# A minibinder at the strand edge of a Gordonia CinA domain

The starting design was a 68-residue minibinder that laid a strand and a helix against its target, a CinA C-terminal domain-containing protein from Gordonia. All structures here, and every gain, loss or lack of change, were estimated by computation rather than measured.

Target sequence: MSDVTDFSETCARLADAIVEQGVHVAVAESLTGGNLASELSKAPQAGDWFRGGVIAYHEDVKFGLLEVPEGPVVSETAARAMVATTARLFDAEIVVAVTGEAGPEPDEAAPGTVWFGLDHRGRVSATRKEFDGEPEDVLAQTIAYSLELIESCLR

Starting binder: MRKRVVFRAKSLRDLAKAVLKYLREKNAIPIISARGKDVFIVTRKDGKEYLAELYKDGNFYVVTIEEE

Predicted complex (target, then binder):
Amino acid sequence: MSDVTDFSETCARLADAIVEQGVHVAVAESLTGGNLASELSKAPQAGDWFRGGVIAYHEDVKFGLLEVPEGPVVSETAARAMVATTARLFDAEIVVAVTGEAGPEPDEAAPGTVWFGLDHRGRVSATRKEFDGEPEDVLAQTIAYSLELIESCLR
Amino acid sequence: MRKRVVFRAKSLRDLAKAVLKYLREKNAIPIISARGKDVFIVTRKDGKEYLAELYKDGNFYVVTIEEE
């Protein structure tokens, strides 16, 4: 049992800024399995600003709903498609998408490889990270960086 | 007591867009998820969670949303 980093203070700070700016947030998750959405949904006033998200664990959701091109799902292309489509589905100004390999077994990428998509008012970017640790450590770092990306949009 | 609203569309994306628009007007937080080939929507509102399974009926994707 690992002790996941407590994100409640960070999410509360983000919520204050989000509410002040009158924007909305949505997420698309793969490896994190809904944990990012869970943290955001617990933040103050989440019903006013958190539009929800997609847990795209299964390829059919990635290819069919999120319009990821068939092929590698741990990739820049997948992260970009996930985040852009999610932004349109949820009508949100700030969207983060995460797709990666938490481990312990490699598949499309080495354990710890995570692609992040960010859509801020239609401007899409993607970043690859290589996190260290056990699967639980990779998941926690993925959530932490997702919150950093959201915060970067709130200046 | 409970009210049921049925959504149907020819594509999963169109269905999702319609349902999400409806739920935004209800100040609900929807999460669309899949387990295997089954797609469902988990909606959180007023500290409660509601589950709706999305299924295919002929050429249409269908979901029923229950509300109090």

The binder's second strand paired with a target strand, through backbone hydrogen bonds from P30 and I32 to the target's G53 and I55. Binder side chains I29, I31, I32 and S33 packed around this seam. Alongside it, the binder's first helix set L12 against target L65, and K17 and L20 against the patch around target L89. From the binder's third strand, R44 hydrogen-bonded to target S41.

## The paired strand and its surroundings

The first candidate was P30E+K37R. The binder's P30 had made a backbone hydrogen bond with target G53, while K37, in a loop, had only grazed target D60. The modelled interface deteriorated severely, and the binder could no longer be placed with confidence. Proline may have held the strand in a shape suited to pairing, although the two mutations were not separated.

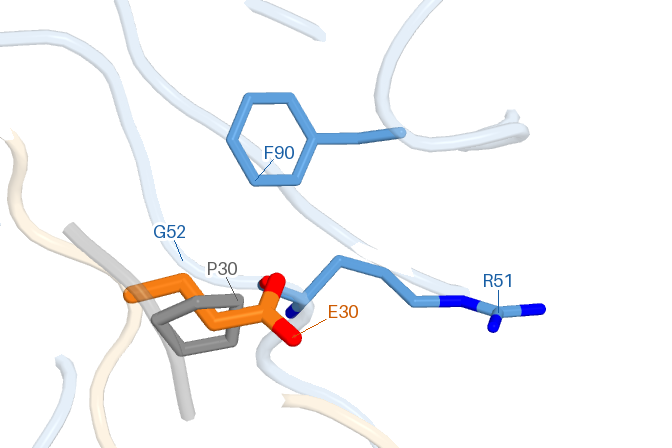
P30E beside target R51, G52 and F90, with the old side chain in gray, the new one in orange and target residues in blue. The close-ups each come from a single predicted structure, whose polar contacts are dashed; the text goes by what most predictions agree on, which may be fewer bonds.

R24I+P30Y replaced the same proline along with the helix residue R24, which had lain against target R51, despite their like charges, and hydrogen-bonded to the backbone of target L89. Predicted binding was far weaker, with no reliable docking arrangement. The loss of P30 was again a possible cause, but so was the loss of the arginine.

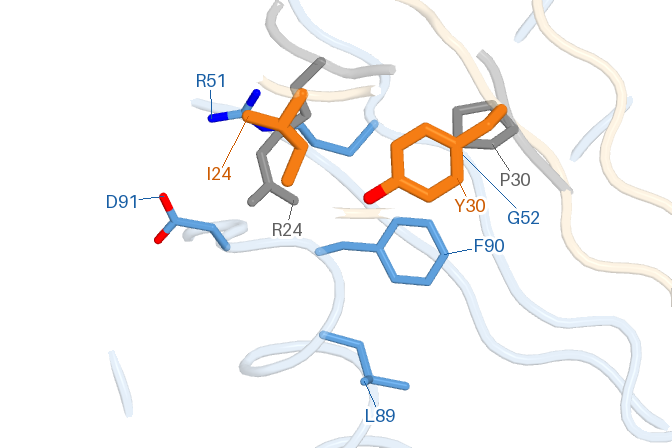
R24I+P30Y with target R51, G52, L89, F90 and D91.

G36P altered a loop glycine that had lightly brushed target H58. Predicted affinity fell sharply. Proline brushed the same residue, but binder I31 lost its packing on target G53, and I32 its packing on target L65. Glycine permits backbone angles that proline cannot adopt, so a reshaped loop may have disturbed the preceding strand.

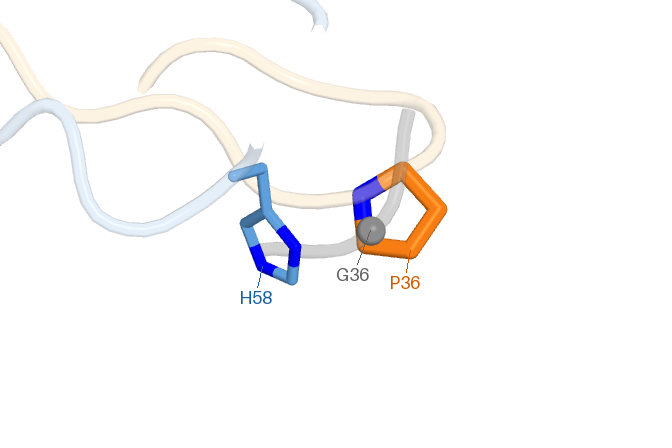
G36P near target H58.

## The face of the helix

R13F, also made on the starting design, replaced an arginine that had rested on target E67 and formed a salt bridge with it. The modelled interface improved, and this candidate became the running best. The phenylalanine packed against T85, R88 and L89 on a target helix. Binder K17 gave up its contact with L89 for a hydrogen bond to the target's R88 backbone and a salt bridge with D91. Covering the nonpolar parts of that helix was probably worth more than the old ion pair, which had to compete with water.

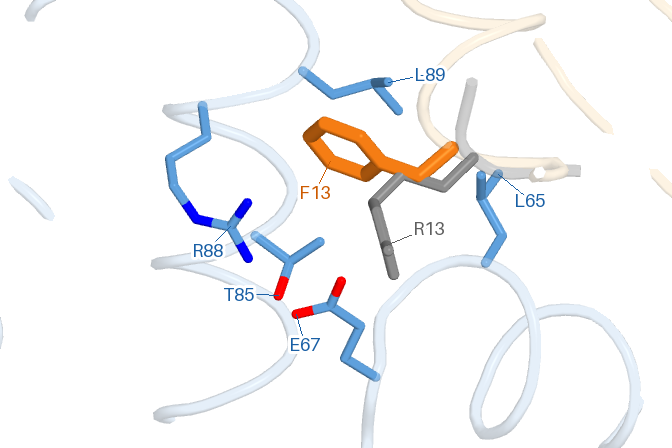
R13F among target L65, E67, T85, R88 and L89.

## Strand side chains and outlying positions

I32V shortened a strand residue that, in the running best, touched target V54 and L65. Predicted affinity fell. Valine kept the backbone hydrogen bonds and the V54 contact but no longer reached L65. The missing carbon apparently mattered more than a new salt bridge between binder K37 and target D60.

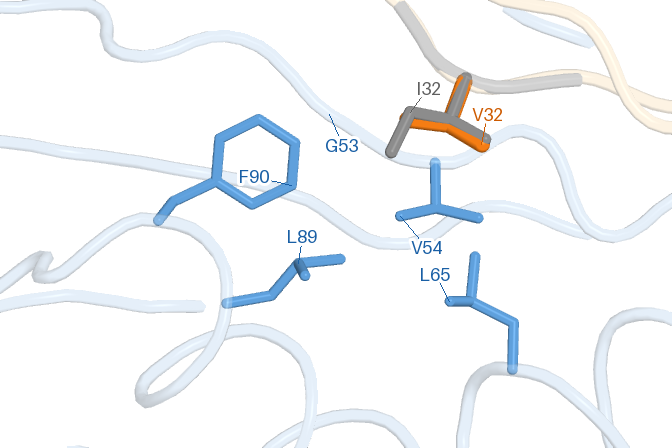
I32V with target G53, V54, L65, L89 and F90.

D46N removed the charge from a binder loop residue that had no lasting contact with the target. Predicted binding was essentially unchanged, and the mutation was not kept. Asparagine also stayed clear of the target, which probably explained the indifference.

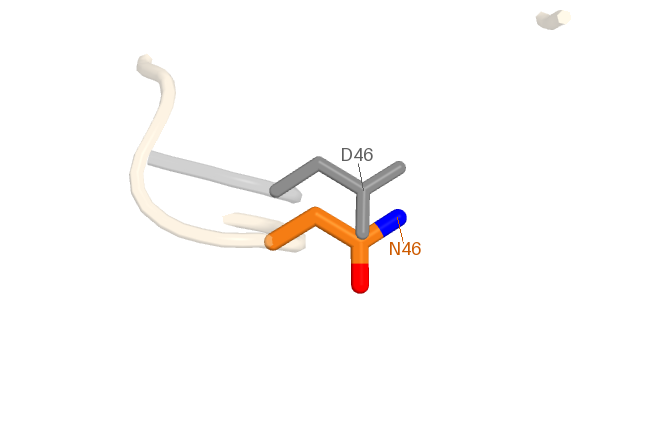
D46N, with no target residue near enough to draw.

I29N put an amide in place of an isoleucine nestled among target S41, A46, G47 and F50. A large drop in predicted affinity followed. Asparagine still touched F50 and hydrogen-bonded to its backbone, but lost the other contacts. The polar bond seemed a poor exchange for a well-fitted hydrophobic side chain.

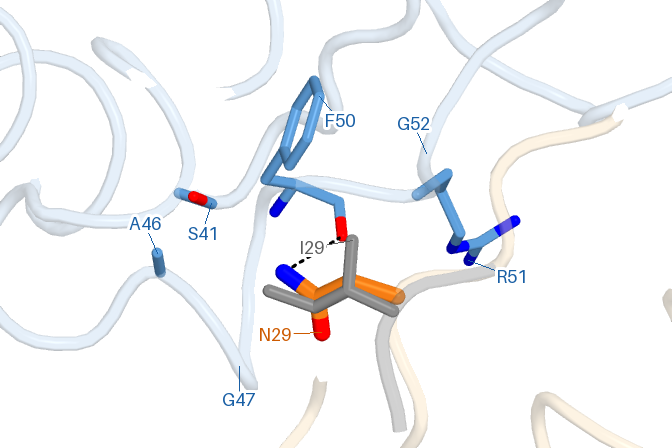
I29N with target S41, A46, G47 and F50.

R24Q+S33H changed the arginine that now contacted the target's R51, D91 and F90 backbone, together with a serine that lay on target I55. The modelled interface held about level, and the running best stayed. Glutamine gave up the D91 salt bridge but hydrogen-bonded to R51, and histidine added a hydrogen bond to target Y57. Binder A34 gained backbone pairing with target I55 and packing on V61. These gains, with the relief of charge repulsion, may have merely offset the lost salt bridge.

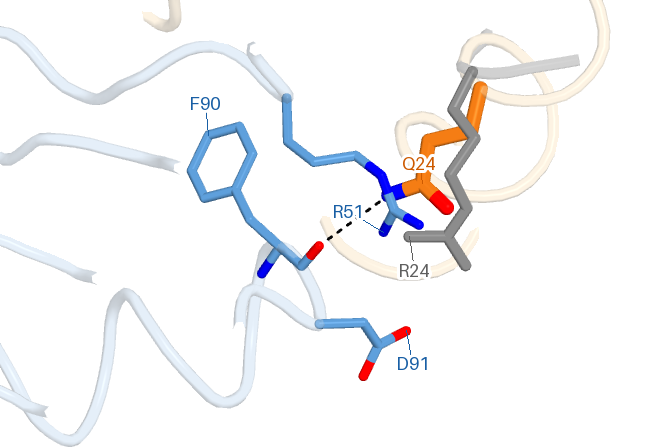
R24Q beside target R51, F90 and D91.

I31G removed a side chain that had covered target G52, G53 and I55. Predicted binding became much weaker. Glycine scarcely met G53, the backbone bond from binder P30 disappeared, and binder I29 lost target A46. Because the target's glycines leave its backbone exposed, the binder probably had to supply the bulk that supported the pairing.

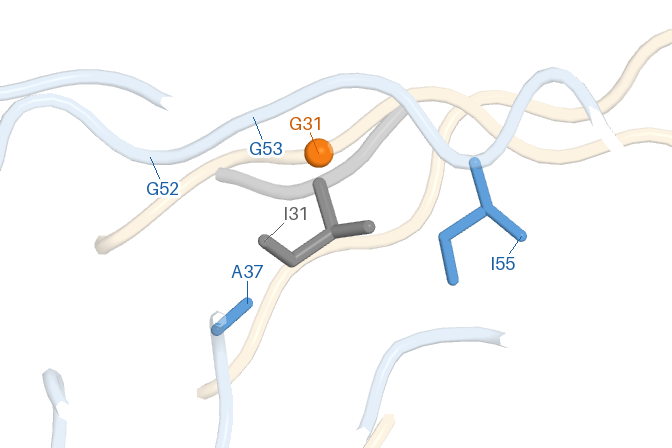
I31G with target A37, G52, G53 and I55.

A16P+I32V combined the shortening of I32, which packed against target V54 and L65, with a change to a helix alanine in marginal contact with target L65 and L89. The modelled interface deteriorated drastically, leaving no trustworthy pose. Since valine alone had cost less, proline likely added damage by interrupting the helix's hydrogen bonding.

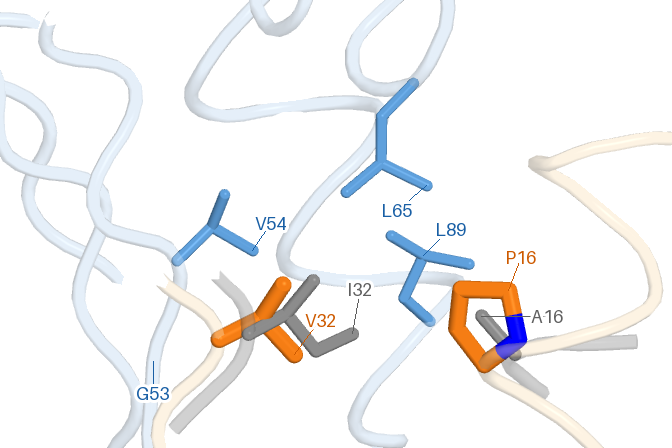
A16P+I32V with target G53, V54, L65 and L89.

N27Y+I32Y placed tyrosines at a loop position that had skimmed target G47 and at the strand position facing target V54 and L65. Predicted affinity fell steeply. Y27 found no stable partner, while Y32 retained the backbone bonds but lost the side-chain packing. A large ring with a polar tip may have fitted poorly there, though neither tyrosine was tested alone.

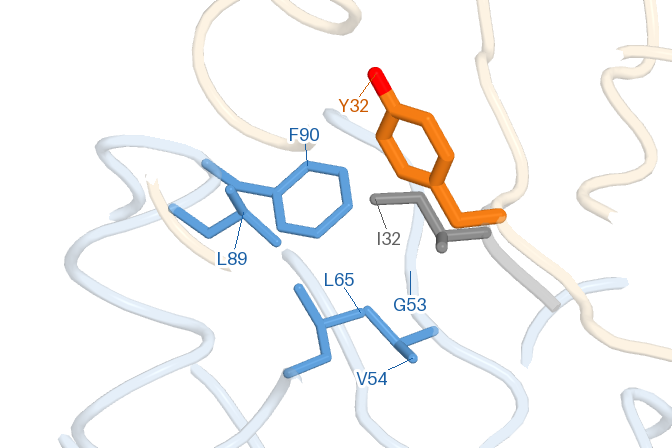
I32Y with target G53, V54, L65, L89 and F90.

I32F offered phenylalanine to the same target residues, V54 and L65. Binding was predicted to be weaker. The ring preserved those contacts and also reached target F90, but binder R24 lost its hydrogen bond to the F90 backbone. Taken with valine and tyrosine, this suggested a site suited to the size and shape of isoleucine.

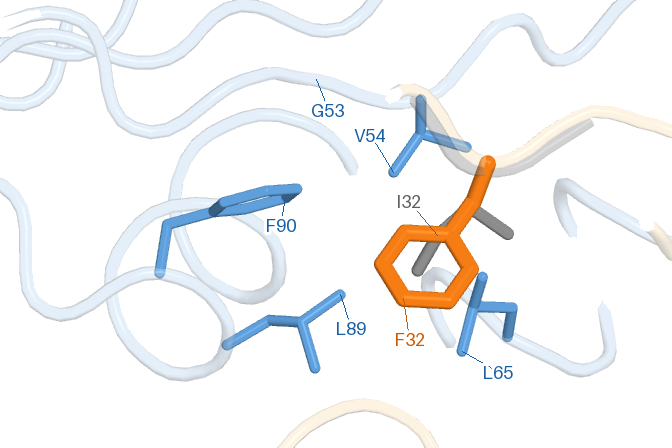
I32F with target G53, V54, L65, L89 and F90.

## The ends of the strand and the adjoining helix

A34V+G36A enlarged two small binder residues: A34 had packed against target H58, and G36 had lain at the fringe of H58 and D60. The modelled interface deteriorated greatly. Valine contacted target V61 instead, and alanine stayed marginal. As with G36P, binder I31 and I32 lost packing on target G53 and L65, hinting at a need for the glycine, although valine may have contributed.

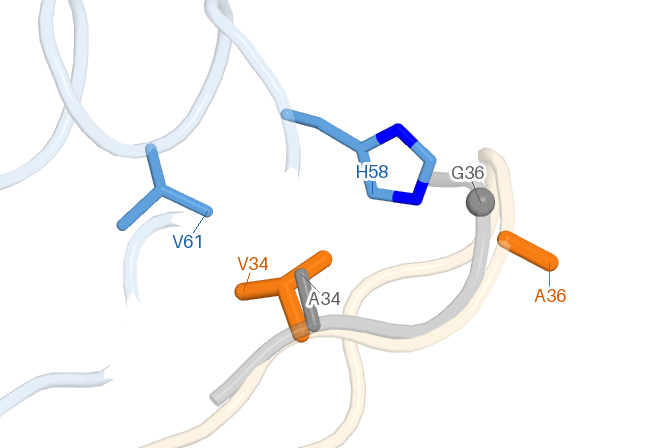
A34V+G36A near target H58 and V61.

I29L+K37G changed the isoleucine seated among target S41, A46, G47 and F50, and the lysine that just reached target D60. Predicted binding was far weaker. Leucine held only F50, while glycine remained at the edge of D60. The resemblance to I29N suggested that the site needed isoleucine's branching as well as its hydrophobicity, but a looser loop could also have been costly.

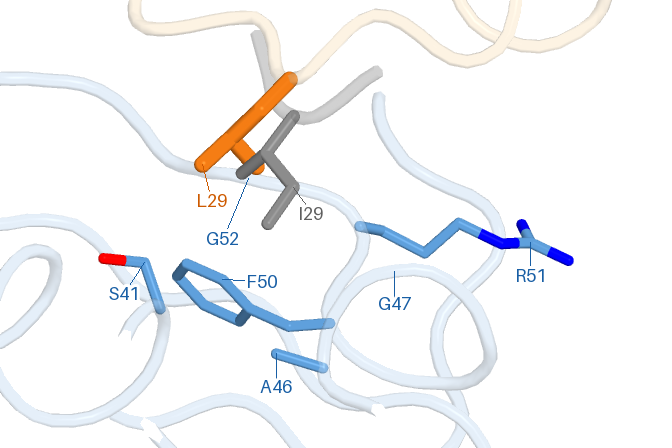
I29L with target S41, A46, G47 and F50.

In L12E+I32V, both original residues had leaned on target L65, one from the helix and one from the strand. Predicted affinity fell a long way. Glutamate made only glancing contact with target G64 and L65, and valine again stopped short of L65. The loss exceeded that of I32V alone, plausibly because a charged group was poor cover for a leucine.

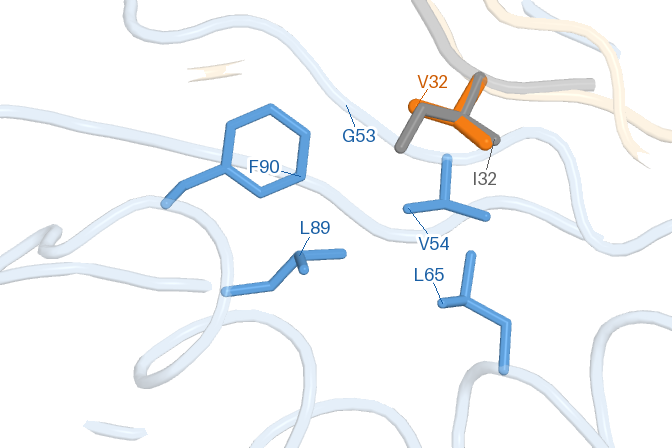
I32V with target G53, V54, L65, L89 and F90.

K37Y exchanged the loop lysine, in faint contact with target D60, for an aromatic residue. The modelled interface deteriorated. Tyrosine made no persistent contact, and binder I31 lost its packing on target G53. A weak attraction to D60 may have been lost, but the contacts gave no clear explanation.

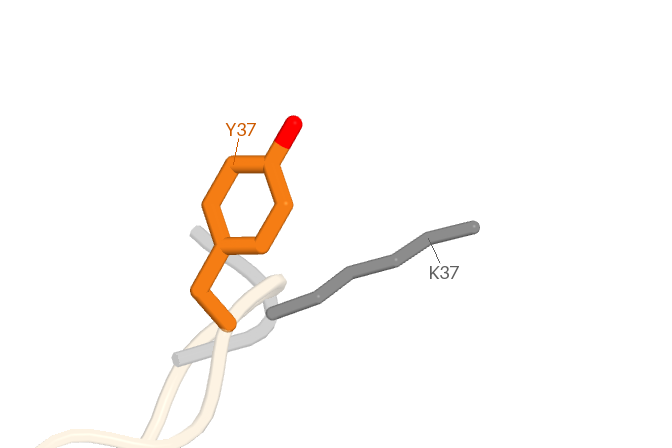
K37Y, with the old binder overlaid on the new pose and no target residue near enough to draw.

L20I+N27K altered a helix leucine that sat on target L89 and F90, and the loop asparagine bordering target G47. Predicted affinity rose, and both mutations joined R13F in the running best. Isoleucine kept the leucine's partners, lysine formed a salt bridge with target D48, and binder F13 now also reached target L65. The new charge pair, adjusted helix packing or both could have been responsible.

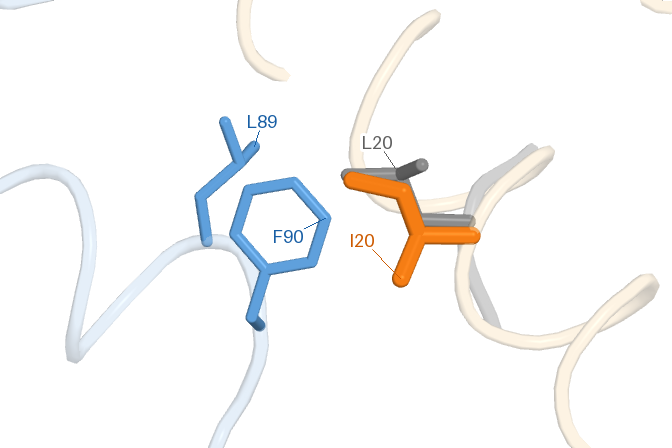
L20I against target L89 and F90.

R35K swapped one positive side chain for another at a strand position that hardly touched target H58. Predicted affinity stayed about the same, so the arginine was retained. Lysine was equally peripheral, which probably accounted for the result, although binder K27 gained packing on target G47 and D48.

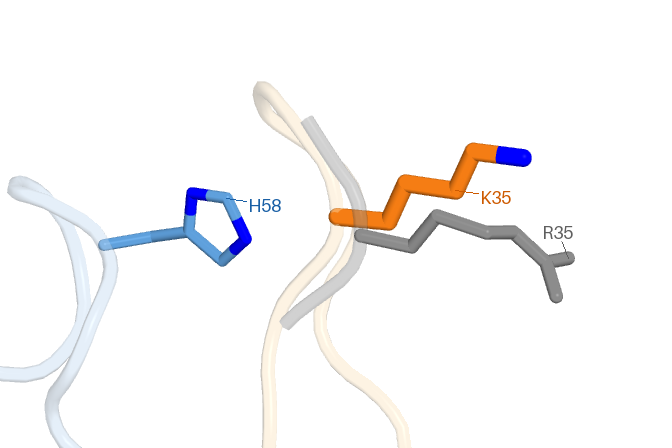
R35K near target H58.

I32V+G36P changed the isoleucine resting on target L65 and the glycine at the margin of target H58. Predicted binding was weaker than for the running best. Proline packed against target D60, and binder L12, S33 and R35 gained contacts. However, binder V32 and F13 both lost target L65, K27 lost its salt bridge, and R44 lost its bond to target S41. The binder seemed to have shifted, giving up more than it gained.

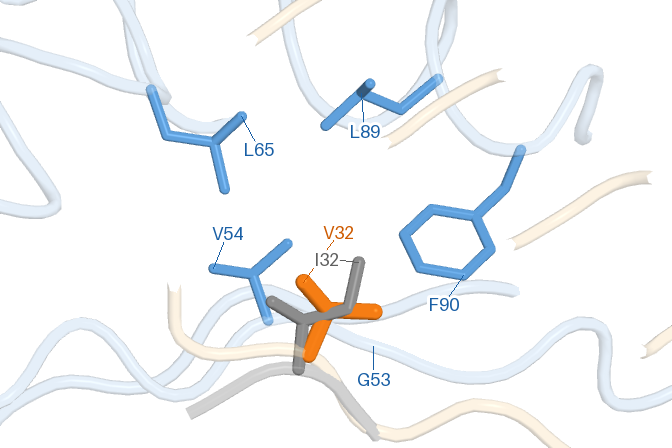
I32V with target G53, V54, L65, L89 and F90.

## The whole interface

The best design overall carried R13F+L20I+N27K. Its interface was modelled with confidence, and its predicted binding was far stronger than that of the start.

Final binder: MRKRVVFRAKSLFDLAKAVIKYLREKKAIPIISARGKDVFIVTRKDGKEYLAELYKDGNFYVVTIEEE

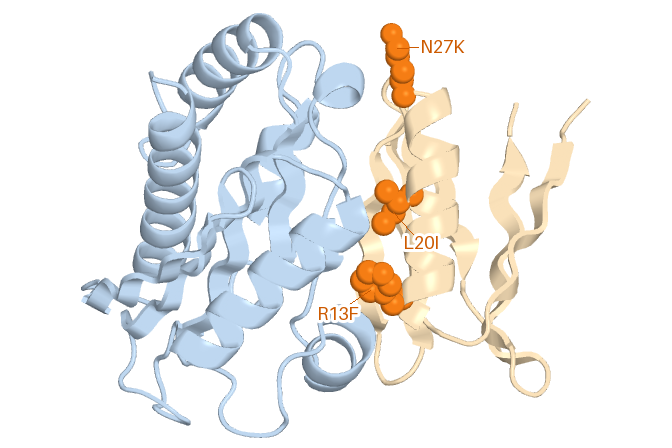
The final complex, with the target in pale blue, the binder in pale orange and side chains that differ from the start as orange spheres.

The predictions favored a binder strand paired with target G53 and I55 and carrying isoleucines at positions 29, 31 and 32. These covered, respectively, the target's A46, G47 and F50, the surface around G52 and I55, and L65. On the binder helix, they favored a nonpolar L12 at target L65, an aromatic F13 against T85, R88 and L89, and an aliphatic residue at position 20 over L89 and F90. At the rim, positive binder side chains met target carboxylates, K17 and R24 at D91 and K27 at D48, though the gain with K27 was seen only together with I20.

The predictions disfavored shrinking, enlarging or reshaping the strand isoleucines, and putting tyrosine in place of binder K37. They also went against candidates that replaced the binder's P30 or G36, charged position 12 or put proline in the helix, although much of that evidence came from paired mutations. New peripheral contacts did not make up for lost hydrophobic fit along the strand.